# Sequential mutations in a 63-residue minibinder against an SseB family protein

The target is an SseB family protein from *Carbonactinospora thermoautotrophica*; the sequence used may be one domain of it.

Target sequence: MPDVFSVRPEPSSEAPQAGGVEPIVGEAALFYRGEGDGQRLVEAFRVSRVVLQVLEDPLRIVTLPVRGLSWVPVFTDPEGLARFLRARGEGDREARFVTVSGAHVLDVYLPALPGPMGVVVDPLSRSPVVLPPVSGIVPEEIAVDVTGRRVRPASR

Starting minibinder sequence: MKFTKEEIEKGLKEYQRLFKSWRENEPDDESMIEILEIMSKLFENADRRQYKFILKKLFKRRR

A model of the two together, with the target as the first chain:
Amino acid sequence: MPDVFSVRPEPSSEAPQAGGVEPIVGEAALFYRGEGDGQRLVEAFRVSRVVLQVLEDPLRIVTLPVRGLSWVPVFTDPEGLARFLRARGEGDREARFVTVSGAHVLDVYLPALPGPMGVVVDPLSRSPVVLPPVSGIVPEEIAVDVTGRRVRPASR
Amino acid sequence: MKFTKEEIEKGLKEYQRLFKSWRENEPDDESMIEILEIMSKLFENADRRQYKFILKKLFKRRR
Repeated sequence: MPDVFSVRPEPSSEAPQAGGVEPIVGEAALFYRGEGDGQRLVEAFRVSRVVLQVLEDPLRIVTLPVRGLSWVPVFTDPEGLARFLRARGEGDREARFVTVSGAHVLDVYLPALPGPMGVVVDPLSRSPVVLPPVSGIVPEEIAVDVTGRRVRPASR
Repeated sequence: MKFTKEEIEKGLKEYQRLFKSWRENEPDDESMIEILEIMSKLFENADRRQYKFILKKLFKRRR
């Protein structure tokens, strides 16, 4: 069972278009061809719109606990979320999601969560991006390389 | 319990190998978890100098 945590949704966000038009998609493709740059990848993520699965009553985001860290799955379009859920055996249920900027995920959601968390963009796709919770990616107050290297057991 | 330099390099090599395989095949839940576990173990067991090295190896452009 994935861990879930309450968050405040960003109002008035529109879901990104299908077909991977968000800036992170292009920078990830460059990165995988050996033409990208990690700083540009993070900056592209910050300005991209991403969807996150949510659960209701109360409104909570879904996380993936993996040993000493947890990971927030985000998607560059709703189809990616649907494919992810199908691959995990949840494909026939209507998924609830919110749409926020990558910057909102990094600067607002992650600091509100109970411990160090990274982000995985488009997991179970052919072009995922893994963003660990370190300085230069997440705010310094939650970066494991700044605050100390304390990792938590899974939150269950 | 800090990893030695050799253990860090071995972990990075395995991460890169799995990630390449993930891109070339159809990824599944177990391979996703395995990749994230390696990343978690590297950051759990790295010292301050090693964080910068790990990030450089993971995000450095290749020629």

All structures and outcomes below are computer predictions, with binding judged from a model's own score for the interface; nothing was measured.

1. The first mutant carried S to T at position 40, in the binder's second helix. S40 hydrogen-bonded through its side chain to the backbone of target V66 and lay against target L69. The mutation is predicted to be neutral, and S40 was kept. In the model T40 still met L69, but the hydrogen bond to V66 was gone. Threonine keeps the hydroxyl and adds a methyl group, so extra nonpolar contact may have offset the lost bond.

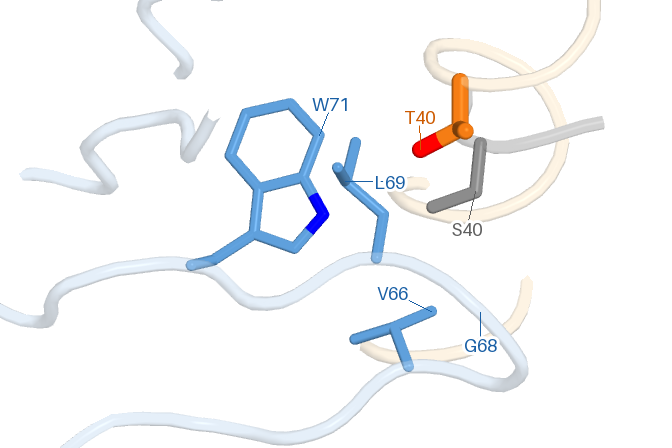
Close-up of S40T, with the old side chain in gray, the new one in orange and target residues V66, G68, L69 and W71 in blue. Dashes in these pictures mark polar contacts in a single prediction; only those that persist from model to model count as bonds in the text.

2. Three mutations were combined: E to R at position 37, K to Q at position 41 and R to L at position 48. E37 rested on target V66, K41 only grazed target R67, and R48, on helix 3, had no steady partner. The combination is predicted to be deleterious, and none of it was carried forward. The model did not place the mutant reliably, so its new contacts cannot be read. One possible factor is that E37R puts a positive charge near R67, but the three effects cannot be separated.

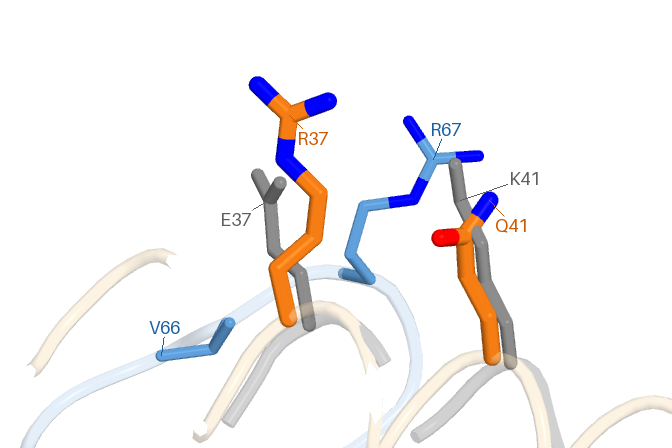
Close-up of E37R and K41Q beside target residues V66 and R67.

3. The next mutation was L to V at position 36, in the middle of helix 2. L36 filled a nonpolar patch formed by target V66, W71 and V130. The modelled interaction gets weaker with valine, so leucine stayed. No dependable placement was obtained for V36. Valine is the shorter side chain and probably fills the patch less well.

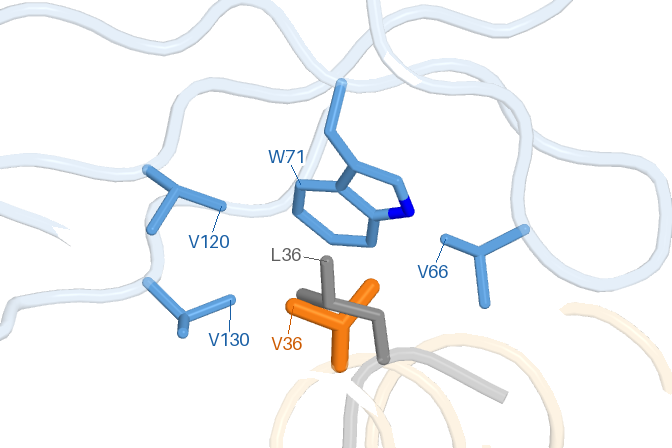
Close-up of L36V with target residues V66, W71, V120 and V130.

4. R to Y at position 23 changed a helix 1 residue with several roles. R23 lay against target Y32 and hydrogen-bonded to the backbone of R126 and to S127. This mutation is computed to be unfavorable, and the current lead was unchanged. Y23 had no trustworthy pose. Tyrosine lacks arginine's positive charge and has fewer hydrogen-bonding groups, which may explain the loss.

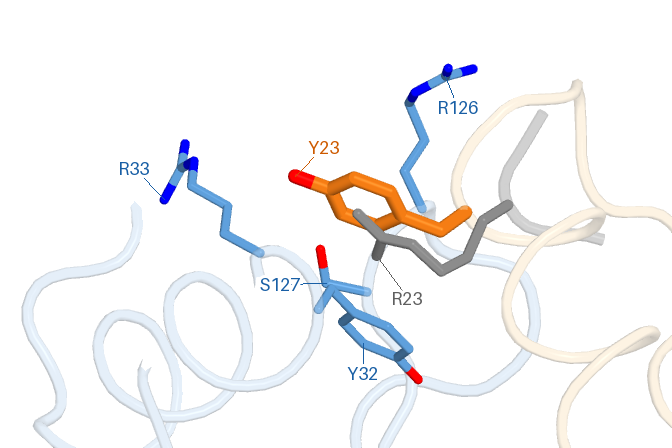
Close-up of R23Y near target residues Y32, R33, R126 and S127.

5. R to L at position 48, part of the earlier triple mutant, was then tested alone. R48 had made no steady contact with the target. Even so, the single mutation is predicted to be deleterious, and arginine was retained. The pose of L48 was uncertain, and the contacts do not explain the result.

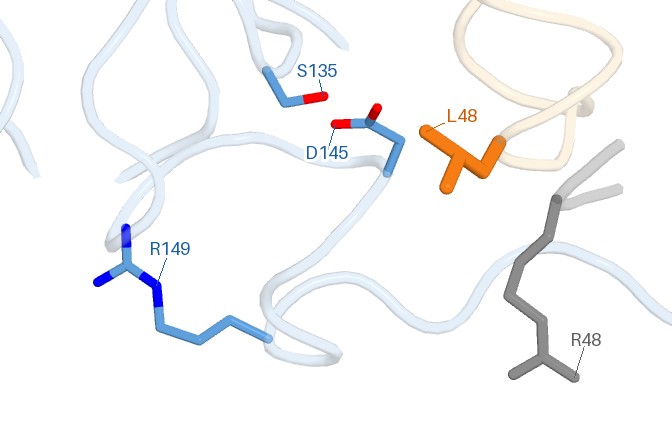
Close-up of R48L with target residues S135, D145 and R149.

6. W to Y at position 22 altered an aromatic residue on helix 1. W22 sat against target L124 and P128. The mutation is predicted to be beneficial, and this mutant became the current lead. Y22 stayed on P128 and gained a side-chain hydrogen bond to the backbone of L124. Nearby, binder E26 formed a salt bridge with target R126, while binder F59 lost contacts with target F31 and L41. Tyrosine probably helps by pairing an aromatic ring with a polar hydroxyl.

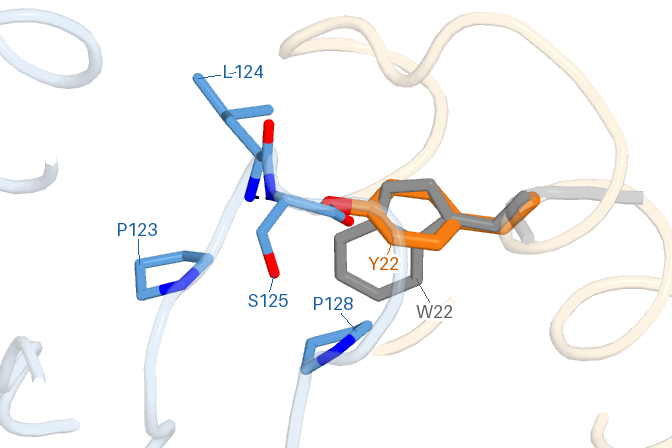
Close-up of W22Y with target residues P123, L124, S125 and P128.

7. With Y22 in place, F to L was made at position 59, near the end of helix 3. F59 touched target G38 and P132 and shared a backbone-to-backbone hydrogen bond with G38. The modelled interaction gets weaker, and the mutation was dropped. L59 kept only the contact with G38, although binder R23 regained a hydrogen bond to S127 and binder R61 reached E35. The smaller, non-aromatic side chain likely covered less of the surface here.

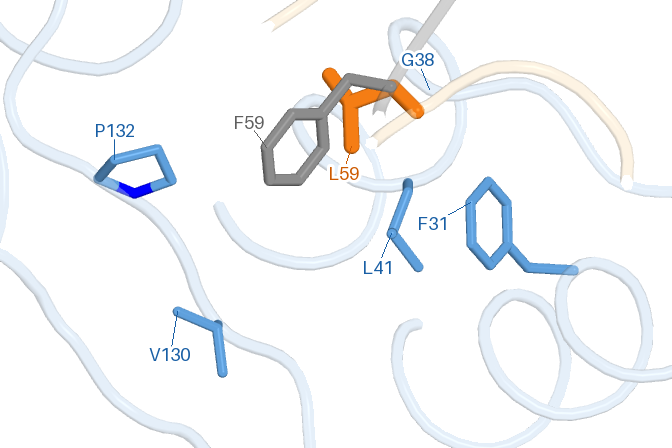
Close-up of F59L with target residues F31, G38, L41, V130 and P132.

8. L to P at position 55 was introduced within helix 3, where L55 rested on target V134. It is computed to be highly unfavorable, and leucine remained. No reliable pose emerged for the mutant. Proline cannot supply the backbone NH that a helix normally uses for hydrogen bonding, so the helix itself may have been disturbed.

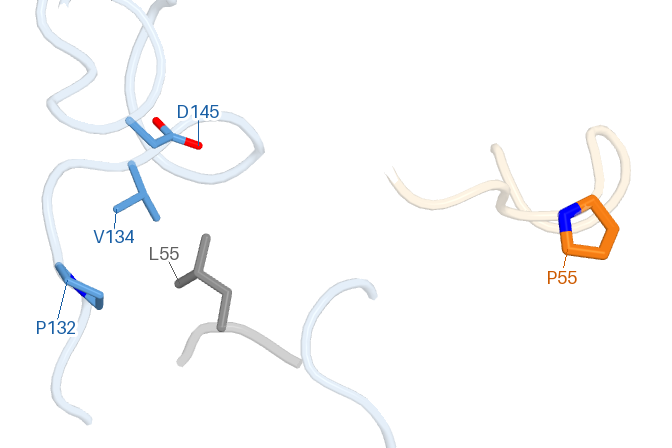
Close-up of L55P, laid onto the earlier design's pose, with target residues P132, V134 and D145.

9. A second triple mutant combined Y to F at position 15, E to K at position 37 and F to Y at position 43. Y15 made only slight contact with target V130, E37 lay on V66, and F43 covered P132 and V134. Together the mutations are predicted to be deleterious, and all three were set aside. F15 lost its slight contact, yet K37 and Y43 kept their predecessors' partners, and Y22 and F59 gained contacts with L124 and L41. The contacts therefore do not account for the drop, and no single mutation can be blamed.

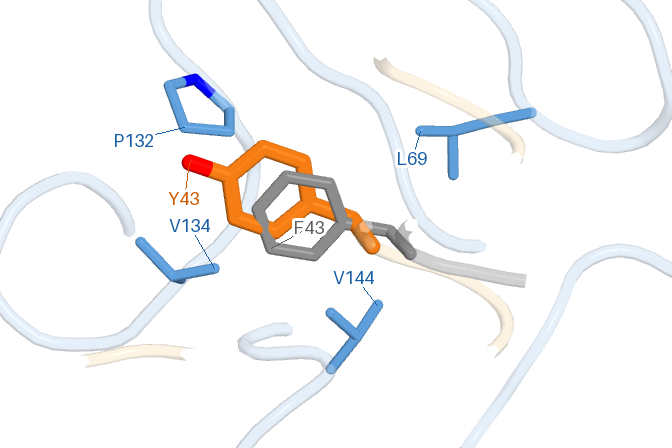
Close-up of F43Y with target residues L69, P132, V134 and V144.

10. The next mutant joined F to W at position 19, E to K at position 44 and L to S at position 55. F19 lay against target Y32 and P128, E44 came loosely near R67 and G68, and L55 met V134. The modelled interaction gets much weaker, and the lead was not changed. None of the new side chains had a dependable position. Replacing nonpolar L55 with polar serine and placing a lysine near R67 both look unhelpful, but their shares are unknown.

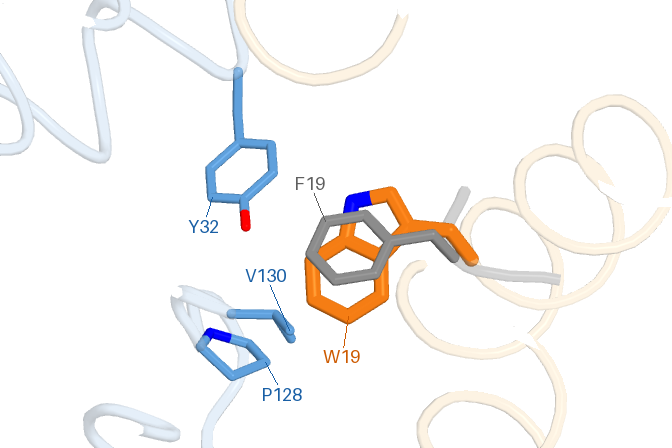
Close-up of F19W with target residues Y32, P128 and V130.

11. E to D at position 37 preserved the negative charge on a shorter side chain. E37 had rested on target V66. The mutation is computed to be neutral, and glutamate was kept. D37 still touched V66 and formed a salt bridge with R67, which binder E44 also contacted. The retained charge may explain why the change was tolerated, though the added salt bridge brought no predicted gain.

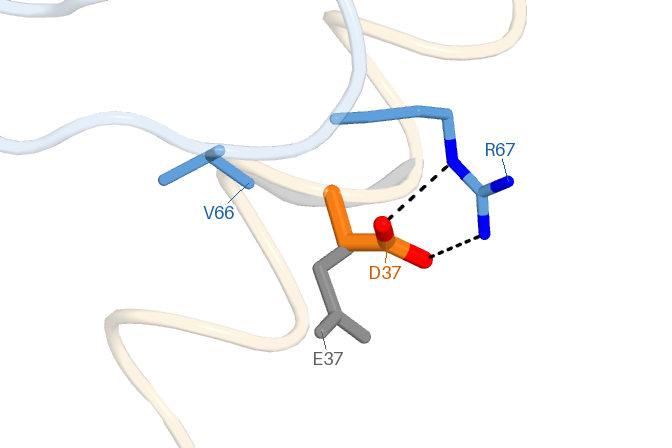
Close-up of E37D with target residues V66 and R67.

12. R to G at position 23, N to S at position 25 and R to Q at position 48 were made together. R23 contacted target Y32 and hydrogen-bonded to the backbone of R126, N25 used its own backbone to hydrogen-bond to R126, and R48 lightly met V146, T147 and G148. The set is predicted to be strongly deleterious, and none was adopted. The mutant's contacts could not be assigned. Glycine removes the whole R23 side chain, a plausible contributor, but the mutations were not tested apart.

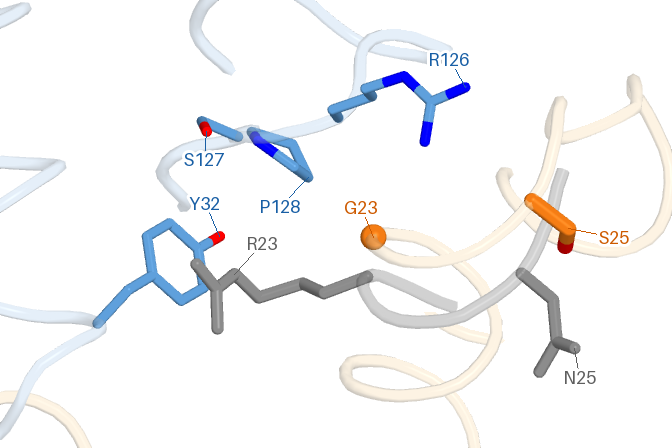
Close-up of R23G and N25S with target residues Y32, R126, S127 and P128.

13. Another triple mutant carried Y to F at position 22, D to E at position 29 and R to F at position 48. Y22 hydrogen-bonded to the backbone of target L124 and lay on P128, D29 formed a salt bridge with R88, and R48 had only loose contacts near V146, T147 and G148. The combination is computed to be very unfavorable, so the lead stood. No confident placement was available. Phenylalanine lacks the hydroxyl that allowed Y22 to hydrogen-bond, which may be part of the cause.

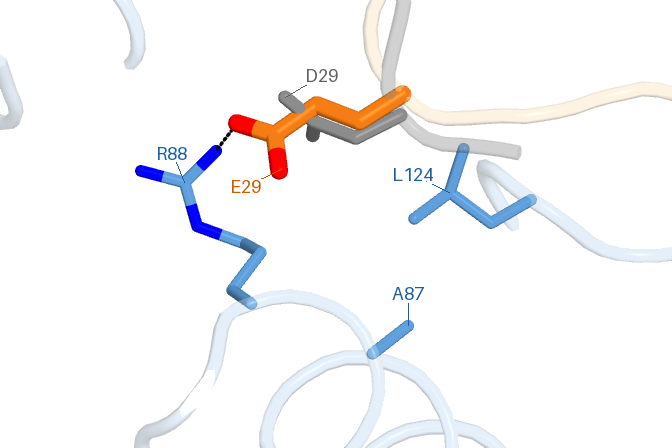
Close-up of D29E with target residues A87, R88 and L124.

14. I to M at position 33 changed a helix 2 residue at the edge of the interface. I33 made only light contact with target V66 and R88. The mutation is predicted to be beneficial and was carried forward. M33 itself was still only lightly engaged, now with L64 and R88. Elsewhere, binder M32 reached P128, L36 reached V120, and E37 exchanged its V66 contact for a salt bridge with R67. The benefit may be indirect, as M33's own contacts do not explain it.

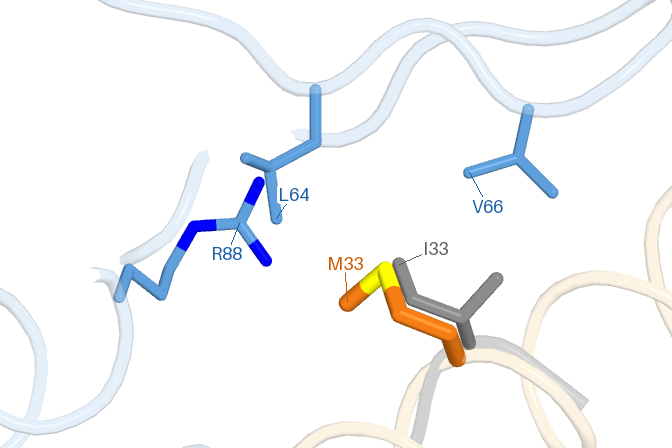
Close-up of I33M with target residues L64, V66 and R88.

15. The next mutant combined F to M at position 19, F to L at position 59 and R to P at position 61. F19 touched target Y32 and P128, F59 touched G38, P132 and I137, and R61 only skirted G36. The modelled interaction gets stronger, and all three mutations entered the current lead. M19 kept P128 alone, while L59 met G38 and shared a backbone-to-backbone hydrogen bond with it. P61 now lay against F31, G34, E35 and D37. The compact nonpolar proline may suit this loop, but the gain belongs to the set; F59L alone had been unfavorable in an earlier lead.

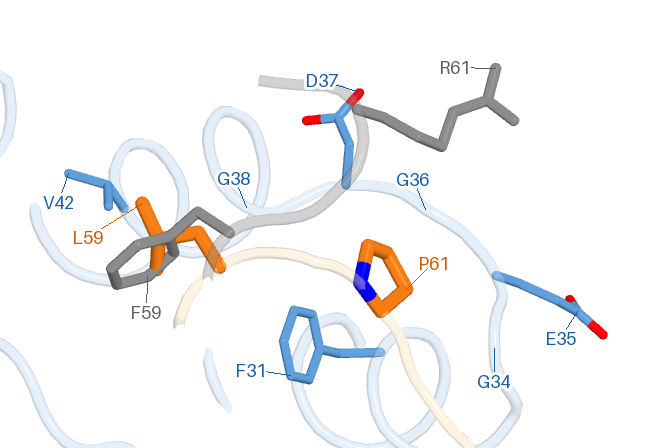
Close-up of F59L and R61P with target residues F31, G34, E35, G36, D37, G38 and V42.

16. L to F at position 55 returned to helix 3, where L55 now contacted target P132, V134 and I137. The mutation is predicted to be deleterious, and leucine was retained. F55 held V134 and I137 and added G136, but lost P132. The backbone hydrogen bond between binder R62 and target F31 also disappeared. The larger aromatic ring may not fit without shifting its surroundings.

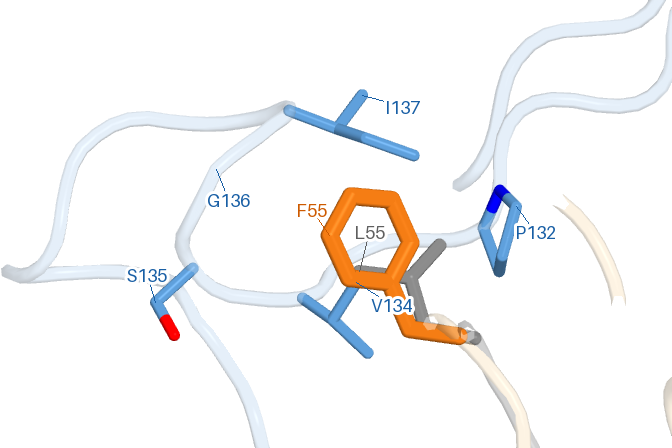
Close-up of L55F with target residues P132, V134, S135, G136 and I137.

17. F to M at position 43 changed a helix 2 residue that spanned target L69, P132, V134, V144 and V151. It is computed to be favorable, and M43 joined the lead. Methionine kept L69, P132 and V134, gave up V144 and V151, and added P133. Binder E44 also gained a hydrogen bond to the backbone of G68. The flexible methionine side chain may adapt better to this nonpolar surface.

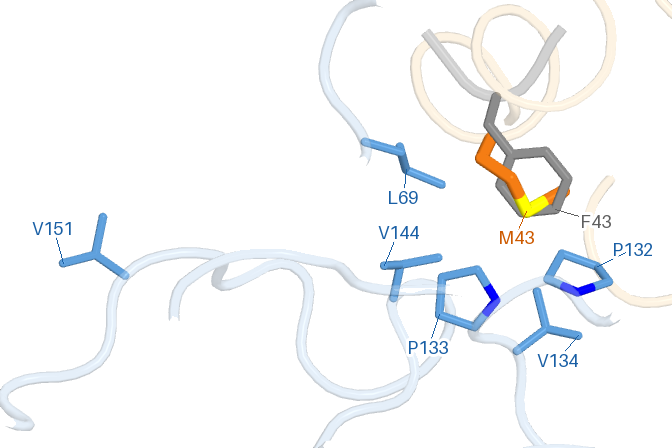
Close-up of F43M with target residues L69, P132, P133, V134, V144 and V151.

18. L to I at position 55 tested a side chain of the same size but different branching. L55 touched target V134 and I137. The modelled interaction gets weaker, and the mutation was not kept. I55 held V134 but exchanged I137 for D145, while binder E44 lost its contacts with G68. Isoleucine's branch close to the backbone may direct its nonpolar surface less suitably.

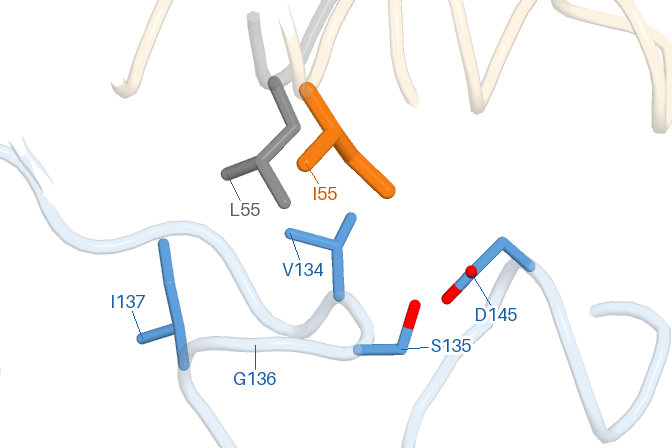
Close-up of L55I with target residues V134, S135, G136, I137 and D145.

The best design overall was the mutant from trial 17, which carries F19M, W22Y, I33M, F43M, F59L and R61P and is predicted to bind far better than the starting minibinder.

Final minibinder sequence: MKFTKEEIEKGLKEYQRLMKSYRENEPDDESMMEILEIMSKLMENADRRQYKFILKKLLKPRR

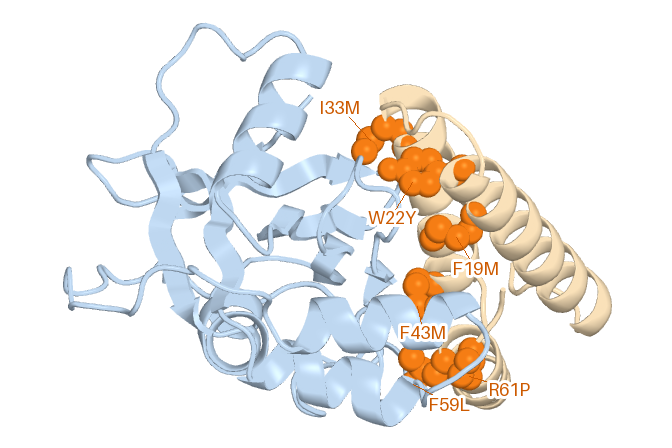
The whole final complex, with the target in pale blue, the binder in pale orange and the side chains that differ from the start shown as orange spheres.

The predictions favor a binder that covers this target's nonpolar surface while answering its arginines and exposed backbone. On helix 2, position 36 favors leucine against target V66, W71, V120 and V130, and position 43 favors methionine over phenylalanine against L69, P132, P133 and V134. On helix 3, position 55 favors leucine: phenylalanine and isoleucine were each unfavorable, proline was much worse, and serine failed within a combination.

Polar groups matter around this nonpolar core. Position 22 favors tyrosine, which joins contact with P128 to hydrogen bonding with the backbone of L124 and S125. Position 23 favors arginine, near Y32 and R126. An acid at position 37 suits the neighborhood of R67; aspartate was tolerated, whereas arginine and lysine appeared only in unfavorable combinations. D29 pairs with R88 and E44 with R67, though their replacements were never isolated. S40 can be exchanged for threonine at no predicted cost.

At the edge, methionine at position 33 is favored for reasons its contacts do not show. M19, L59 and P61 are supported only as a set, with P61 lying against F31, G34 and E35. Arginine at position 48 is best left alone, since leucine was unfavorable by itself, even though its contacts offer no clear reason. The main things to avoid are proline within helix 3, shortened or reshaped side chains at positions 36 and 55, and added positive charge near R67, where the evidence comes only from combined mutations.